Client: The target is a DUF4031 domain-containing protein from Pseudomonadota, with this sequence: MSVYVDSANIPFRNTLMCHMVADSEEELHAMATSLGMERRWHQKPGTHHSHYDIPIAKKAAALRLGAIEVSRRQLALFLRQRRKALSLDAS

The starting antibody Fv is: VH: EVQLVESGGGLVQPGGSLRLSCAASGFTLSDYFIHWVRQAPGKGLEWVGWILASAGVTNYADSVKGRFTISADTSKNTAYLQMNSLRAEDTAVYYCARESESIVNGKLRFLGFDYWGQGTLVTVSS VL: DIQMTQSPSSLSASVGDRVTITCRASQDISDSLAWYQQKPGKAPKLLIYSASSLQSGVPSRFSGSGSGTDFTLTISSLQPEDFATYYCQQLKGPKLTFGQGTKVEIK

Predicted starting complex, target first:
Amino acid sequence: MSVYVDSANIPFRNTLMCHMVADSEEELHAMATSLGMERRWHQKPGTHHSHYDIPIAKKAAALRLGAIEVSRRQLALFLRQRRKALSLDAS
Amino acid sequence: EVQLVESGGGLVQPGGSLRLSCAASGFTLSDYFIHWVRQAPGKGLEWVGWILASAGVTNYADSVKGRFTISADTSKNTAYLQMNSLRAEDTAVYYCARESESIVNGKLRFLGFDYWGQGTLVTVSS
Amino acid sequence: DIQMTQSPSSLSASVGDRVTITCRASQDISDSLAWYQQKPGKAPKLLIYSASSLQSGVPSRFSGSGSGTDFTLTISSLQPEDFATYYCQQLKGPKLTFGQGTKVEIK
Repeated sequence: MSVYVDSANIPFRNTLMCHMVADSEEELHAMATSLGMERRWHQKPGTHHSHYDIPIAKKAAALRLGAIEVSRRQLALFLRQRRKALSLDAS
Repeated sequence: EVQLVESGGGLVQPGGSLRLSCAASGFTLSDYFIHWVRQAPGKGLEWVGWILASAGVTNYADSVKGRFTISADTSKNTAYLQMNSLRAEDTAVYYCARESESIVNGKLRFLGFDYWGQGTLVTVSS
Repeated sequence: DIQMTQSPSSLSASVGDRVTITCRASQDISDSLAWYQQKPGKAPKLLIYSASSLQSGVPSRFSGSGSGTDFTLTISSLQPEDFATYYCQQLKGPKLTFGQGTKVEIK
């Protein structure tokens, strides 16, 4: 029931980006809408790595809206757990 | 010197519209969460909403959502509160305020509203 | 939504008295709480942030304590200029709410 943003500072063009993931795609898209992100920027839909890349400028707004900041390691562990869960559901 | 100045208050009939301005000086408005807070005569403080103009993001209290819109003009270092479909219960002094934040242990913390304007009165009456 | 309840609604005290105002949150807000002072006809002024940190320029007779749901503002020795209404505010969000206020009157 939560949205997470990581501590990444990944260069992209003239800005820095971080990752945003959530417990469900519904929550992910709701936060993305609140941040003014377009749906077409959704990455890897339906997979364990379903996410948005968001500009660092929007991270403070995401946190203000209730997103939880996580480390790059915490995010990696979250994604690994999701991958396992999706594999079990597919079997 | 950090300063915020509200303007645009006045008397308006129910169902009417009014736009308030919050002019900032001594800091770059778009770098901060700018909040609107109102206070009905003889009553307490009520948070109305915020804008983070650098991110293009706003948020609103349920009591005003759909009727009020917060915006900013970064070239004028000014935030605005557009109030539509006004009701008697919207009668209040309206303040704008800047939210202070800091980084503690690499994480963003929201501290409090460190600068406020002097307020502008909006009266909604027949 | 997080509701903030202040107690008492008003009080009267003498110069030099120790004054205590409490604020209770309807859910855990950790230390995301601020205290404000408001004098008649004036905008609020930030006194305490992060529940216990004193804002720059605020006299040391003001202090804050608490975490979670129960918070206290203390004025250790009330001065004549401390006549005002005091508000707590939660900053956990996403919606920010104030307590209803406590009016402090000086005898």

Consultant: All structures and binding effects here are computational predictions, not experimental measurements.

Client: Numbering each antibody chain sequentially, with H: for heavy and L: for light, tell me whether H:Lys107→Val affects binding.

Consultant: It doesn't appear to in the prediction. This CDR-H3 lysine hydrogen bonds to the backbone of the target's Glu69, while valine makes no lasting contact. The bond seems dispensable, and the starting design remains the current lead.

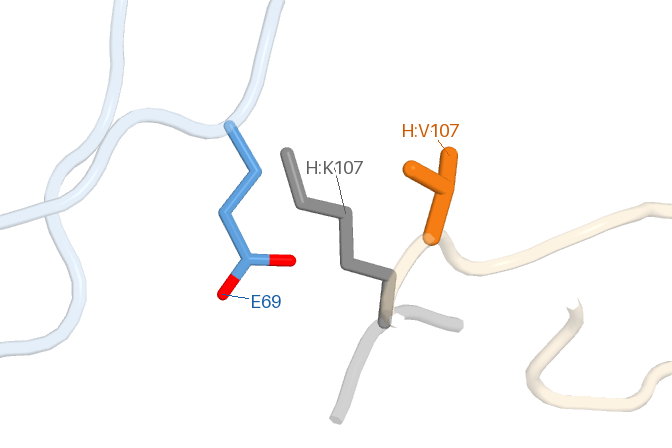
H:Lys107→Val near the target's Glu69, with the old side chain gray, the new one orange and target residues blue. These views use one predicted model apiece and draw its polar contacts as dashes; the text counts only contacts that most of the models share.

Client: Would H:Phe33→Trp with H:Phe110→Asp hurt how the antibody sticks?

Consultant: Yes, it's predicted to hurt badly, so both are dropped. H:Phe33 in CDR-H1 rests against the target's Ala60, Ala61 and Arg64, and H:Phe110 in CDR-H3 against its Leu63 and Arg64. The variant has no reliable placement, so its contacts are unknown. Extra bulk or a charge on this helical patch could be responsible.

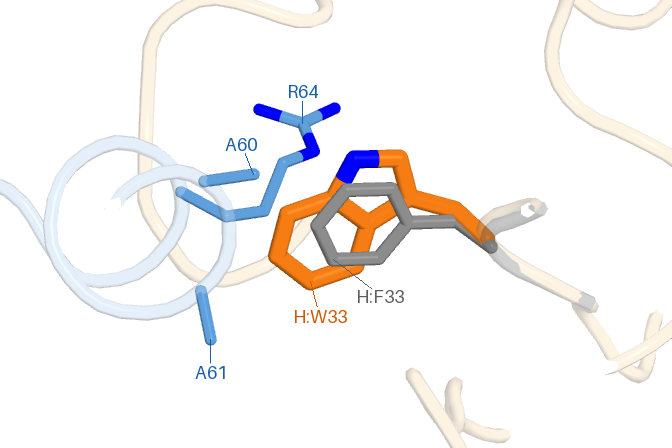
H:Phe33→Trp, laid onto the earlier pose, with the target's Ala60, Ala61 and Arg64.

Client: Explain what H:Ile103→His does to binding.

Consultant: It enhances predicted binding, giving a new lead. Neither residue at this CDR-H3 position holds a steady target contact here. Elsewhere, H:Leu108 gains a backbone hydrogen bond to the target's Glu69, and H:Trp50 loses touch with its Ala61. The benefit may be indirect, through the loop's shape.

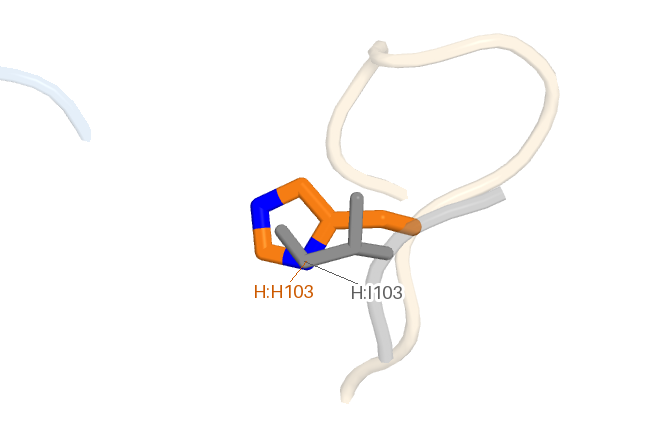
H:Ile103→His, with no target residue close enough to be drawn.

Client: Does H:Phe110→Tyr with L:Pro94→Ala undermine what the current lead does well?

Consultant: Yes, severely, in the prediction, and neither is kept. H:Tyr110 still meets the target's Arg64 but gives up Leu63, while L:Ala94 in CDR-L3 touches its Leu65 as proline does. H:Phe33 loses the target's Ala61, and the H:Leu108 hydrogen bond goes. Losing proline's rigidity might unsettle the fit, but this step can't separate the mutations.

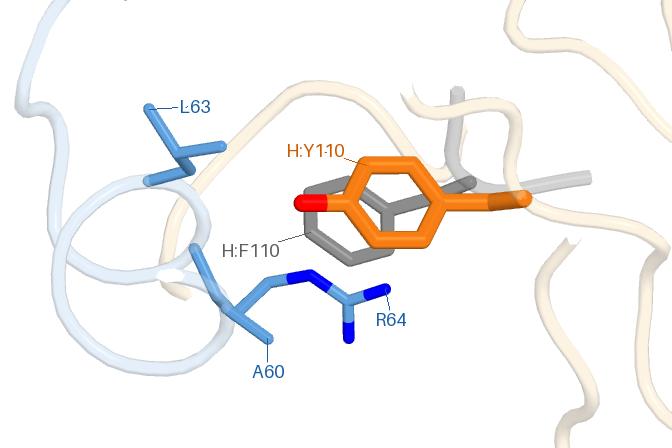
H:Phe110→Tyr with the target's Ala60, Leu63 and Arg64.

Client: Tell me whether H:Phe33→Ala with L:Leu96→Gln affects binding.

Consultant: It seems to: predicted binding weakens sharply, so the lead stands. H:Ala33 loses the ring's contacts with the target's Ala60, Ala61 and Arg64. In CDR-L3, L:Gln96 still lies against that arginine, and L:Gly93 gains a backbone hydrogen bond to it. The missing ring is a plausible cause, though the more polar glutamine may contribute.

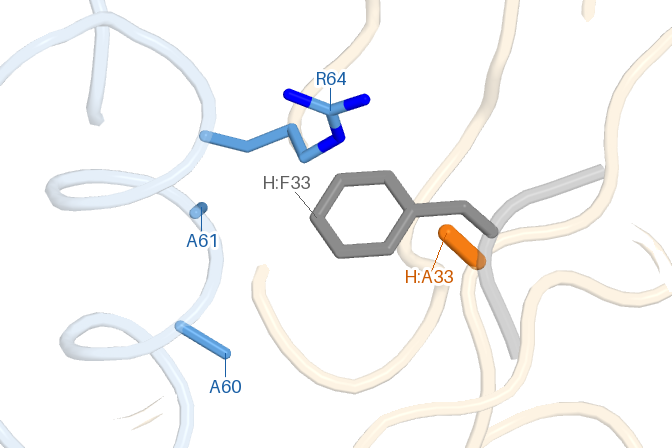
H:Phe33→Ala with the target's Ala60, Ala61 and Arg64.

Client: Would L:Leu96→Lys hurt the antibody's grip?

Consultant: Yes, it's predicted to hurt, and leucine stays. Both side chains lie against the target's Arg64, but lysine brings a positive charge close to it. Repulsion is the likely cost, especially as that arginine forms a salt bridge with H:Glu99.

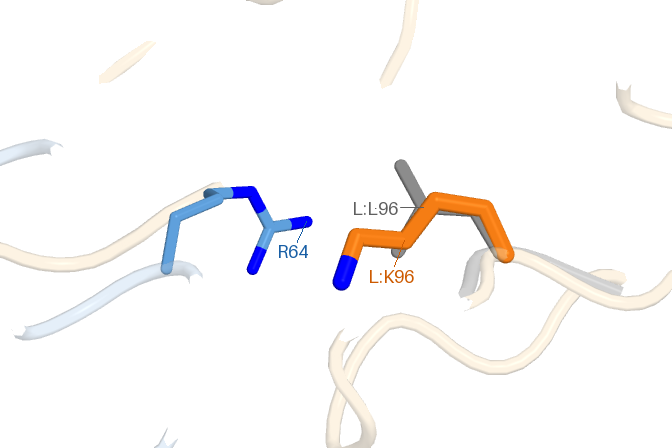
L:Leu96→Lys beside the target's Arg64.

Client: Explain what H:Val57→Ile does to binding.

Consultant: It impairs modelled binding, so valine is retained. Either residue at this CDR-H2 position sits against the target's Leu35 and Ala61, so the contacts don't explain the loss. Perhaps the space is too snug for another carbon.

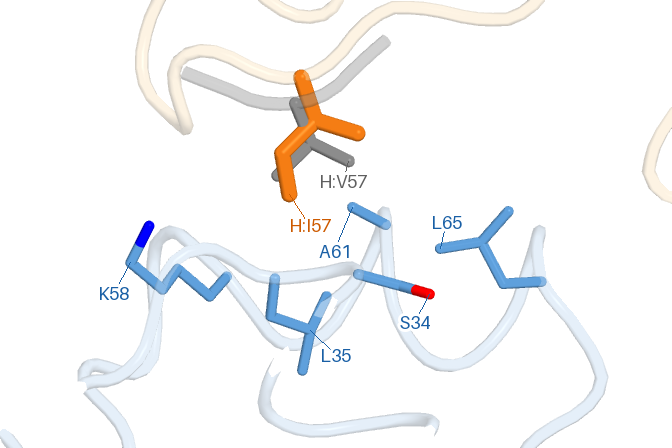
H:Val57→Ile among the target's Ser34, Leu35, Lys58, Ala61 and Leu65.

Client: Does H:Glu101→Tyr with H:Leu108→Met undermine the current lead?

Consultant: No, it's predicted to build on it, and both are carried forward. In CDR-H3, H:Tyr101 reaches the target's Ala60, where glutamate has no steady contact. H:Met108 keeps leucine's contacts with the target's Ala60 and Leu63, without the backbone bond to Glu69. Contact with the target's Ala61 passes from H:Phe33 to H:Trp50. Fuller cover of the small, nonpolar alanine may help, but neither mutation can take sole credit.

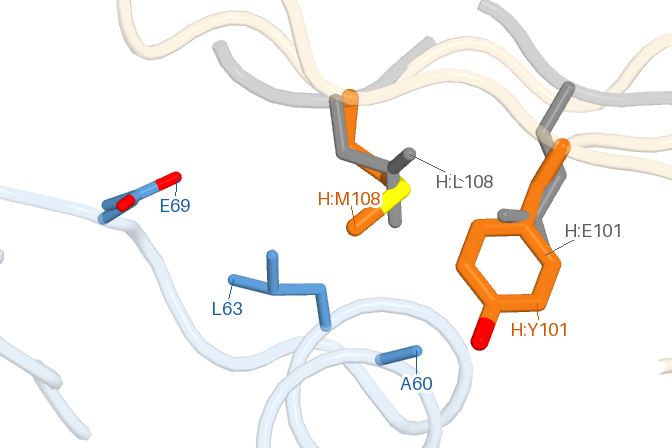
H:Glu101→Tyr and H:Leu108→Met with the target's Ala60, Leu63 and Glu69.

Client: Tell me whether H:His35→Phe affects binding.

Consultant: It seems to: computed binding weakens, and histidine stays. Both residues at this CDR-H1 position only graze the target's Arg64, but H:Trp50 loses its contact with the target's Ala61. The larger, nonpolar ring may disturb neighbouring antibody side chains.

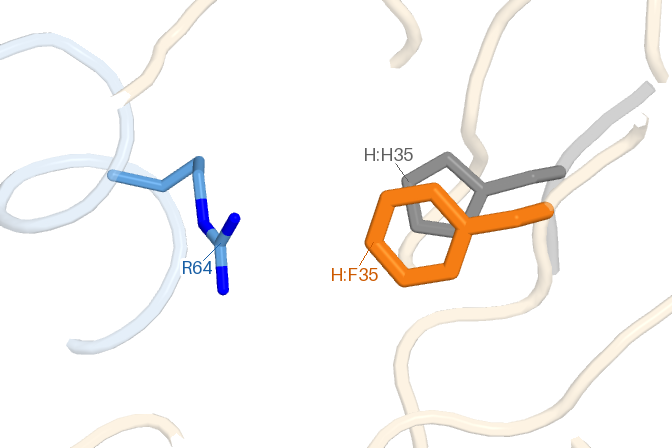
H:His35→Phe near the target's Arg64.

Client: Would H:Asn59→Leu with L:Gly93→Tyr hurt binding?

Consultant: Yes, it's expected to hurt, so neither is adopted. H:Leu59 in CDR-H2 touches the target's Leu65 just as asparagine does, and L:Tyr93, like glycine, only brushes its Arg64. H:Phe33 and H:Leu52 pick up the target's Ala61 and Ala60 respectively, but H:Trp50 loses Ala61 and L:Leu96 loses Arg64. The added bulk may shift the fit unhelpfully.

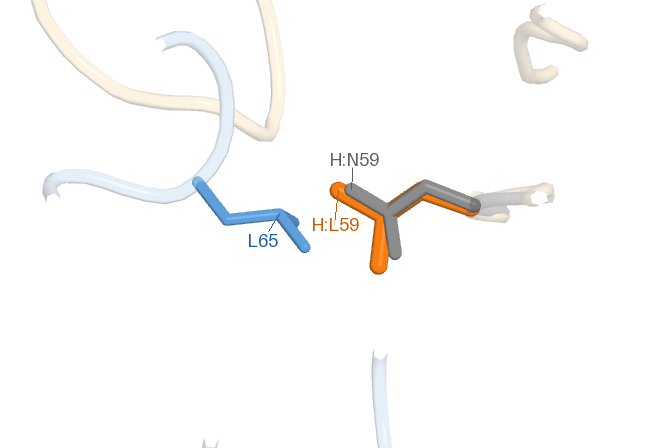
H:Asn59→Leu beside the target's Leu65.

Client: Explain what H:Gly106→Arg with H:Phe110→Tyr does to binding.

Consultant: It enhances predicted binding, and this becomes the current lead. In CDR-H3, glycine skims the target's Glu69, whereas H:Arg106 lies against its Ser7 and Asn9, making a backbone hydrogen bond to Ser7, though near the like-charged Arg72. H:Tyr110 keeps the ring's contact with the target's Arg64 and adds a hydrogen bond to the Ala60 backbone, which phenylalanine's side chain can't offer. Tyrosine's earlier showing may therefore reflect L:Pro94→Ala or its different surroundings.

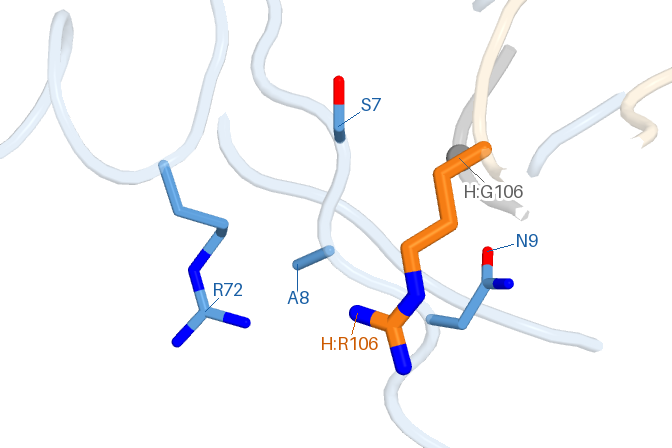
H:Gly106→Arg, with the old binder laid onto the new pose, near the target's Ser7, Ala8, Asn9 and Arg72.

Client: Does H:Arg106→Gly with L:Leu91→Ile undermine the current lead?

Consultant: No, it keeps pace in the prediction, and the lead is unchanged. H:Gly106 gives up the target's Ser7 and Asn9, escapes its Arg72, and makes a backbone hydrogen bond to its Lys59. In CDR-L3, L:Ile91 preserves leucine's backbone bond to the target's Arg64. H:Arg106 looks dispensable, unless isoleucine is compensating.

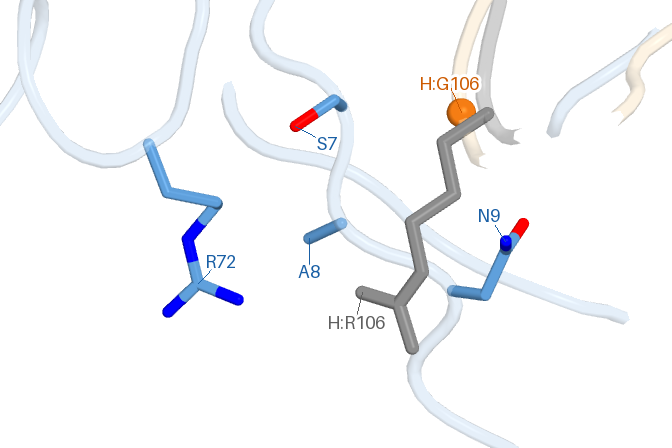
H:Arg106→Gly near the target's Ser7, Ala8, Asn9 and Arg72.

Client: Tell me whether L:Leu91→Ile alone affects binding.

Consultant: It doesn't appear to in the model, so leucine stays. The hydrogen bond to the target's Arg64 uses the antibody's backbone and survives the swap. That argues against compensation in the previous step and suggests H:Tyr110 supplies most of the gain it shares with H:Arg106.

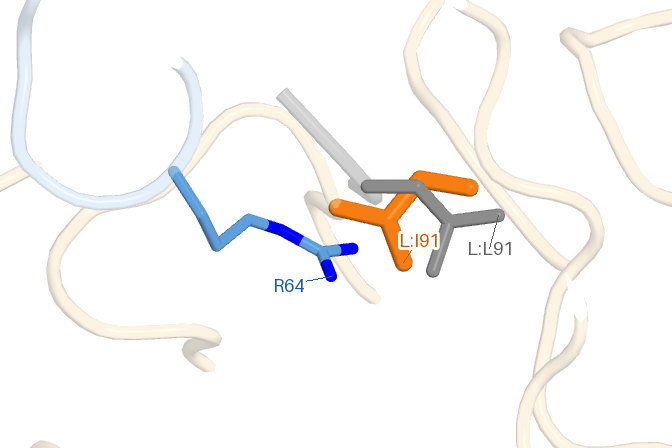
L:Leu91→Ile beside the target's Arg64.

Client: Would H:Tyr101→Glu with L:Pro94→Glu hurt how the antibody sticks?

Consultant: Yes, it's predicted to hurt greatly, and both are discarded. In the lead, H:Tyr101 covers the target's Ala60, while L:Pro94 lightly touches its Arg64 and Leu65. The variant can't be placed with confidence. Earlier leads tolerate H:Glu101, so suspicion leans toward replacing the proline, though this step doesn't isolate it.

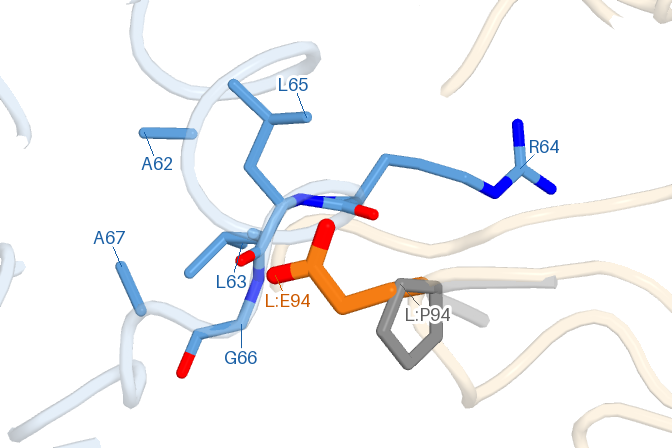
L:Pro94→Glu, laid onto the earlier pose, beside target residues Ala62 through Ala67.

Client: Explain what H:Phe33→Trp with H:Val57→Gly does to binding.

Consultant: It heavily impairs predicted binding, so the lead holds. H:Trp33 keeps the ring's contacts with the target's Ala60 and Arg64, but H:Gly57 loses valine's packing on its Leu35 and Ala61, merely grazing Ser34 and Leu35. H:Ala55 leaves the target's Ala57. H:His103, which touches the target's Ile56 and hydrogen bonds to Lys59 in this lead, trades those for a bond to Glu69, which H:Arg106 also reaches. A gap left by valine could explain the loss, as could crowding by tryptophan.

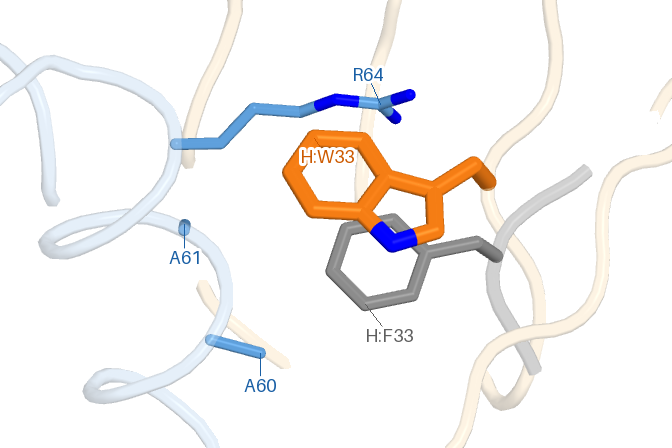
H:Phe33→Trp with the target's Ala60, Ala61 and Arg64.

Client: Does H:Tyr101→Phe with H:Tyr110→Leu undermine the current lead?

Consultant: Yes, it's predicted to, and both tyrosines stay. H:Phe101 still covers the target's Ala60, and H:Leu110 still meets its Arg64, but the hydrogen bond to the Ala60 backbone disappears. H:Trp50, H:Ala55 and H:Asn59 lose the target's Ala61, Ala57 and Leu65 respectively, while H:Leu52 gains Ala61, and H:His103 and H:Arg106 reach Glu69. This fits a useful hydroxyl on H:Tyr110, without proving it.

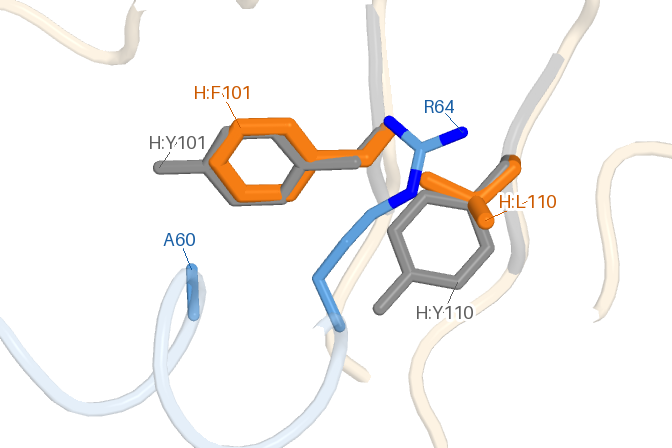
H:Tyr101→Phe and H:Tyr110→Leu, with the old binder laid onto the new pose, near the target's Ala60 and Arg64.

Client: Which design comes out best overall?

Consultant: The one carrying H:Glu101→Tyr, H:Ile103→His, H:Gly106→Arg, H:Leu108→Met and H:Phe110→Tyr, all in CDR-H3. It's predicted to bind far better than the start, with moderate confidence in the modelled interface.

Its sequence is: VH: EVQLVESGGGLVQPGGSLRLSCAASGFTLSDYFIHWVRQAPGKGLEWVGWILASAGVTNYADSVKGRFTISADTSKNTAYLQMNSLRAEDTAVYYCARESYSHVNRKMRYLGFDYWGQGTLVTVSS VL: DIQMTQSPSSLSASVGDRVTITCRASQDISDSLAWYQQKPGKAPKLLIYSASSLQSGVPSRFSGSGSGTDFTLTISSLQPEDFATYYCQQLKGPKLTFGQGTKVEIK

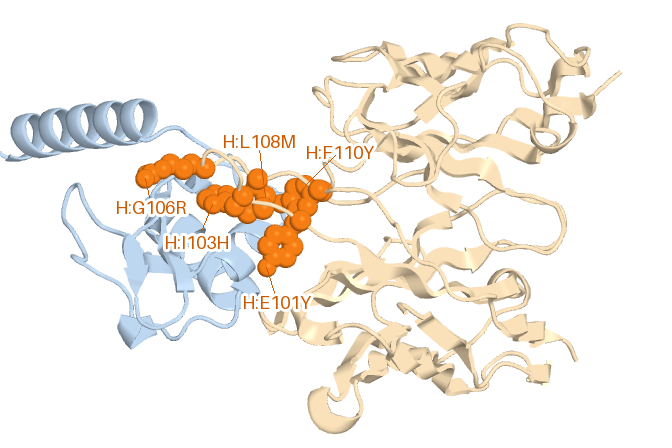
The whole final complex, with the target pale blue, the binder pale orange and side chains that differ from the start as orange spheres.

Client: What does this target want from a binder?

Consultant: The predictions favor close cover of its helix from Ile56 to Leu65, centred on Arg64. That arginine takes a salt bridge from H:Glu99, a backbone hydrogen bond from L:Leu91, and packing from H:Phe33, H:Trp50, H:Tyr110 and L:Leu96.

Around the target's Ala60 and Leu63, they favor aromatic or nonpolar side chains, such as H:Tyr101 and H:Met108, with H:Tyr110 hydrogen bonding to the backbone. Its Leu35 and Ala61 suit the compact H:Val57, and H:His103 offers a polar partner for its Lys59. H:Arg106, H:Lys107 and the L:Leu91 side chain appear to allow some change.

The predictions discourage positive charge at L:Leu96, and extra bulk at H:Val57 or H:His35. They also favor keeping H:Phe33 and L:Pro94, more tentatively, since every replacement of either comes paired with another mutation.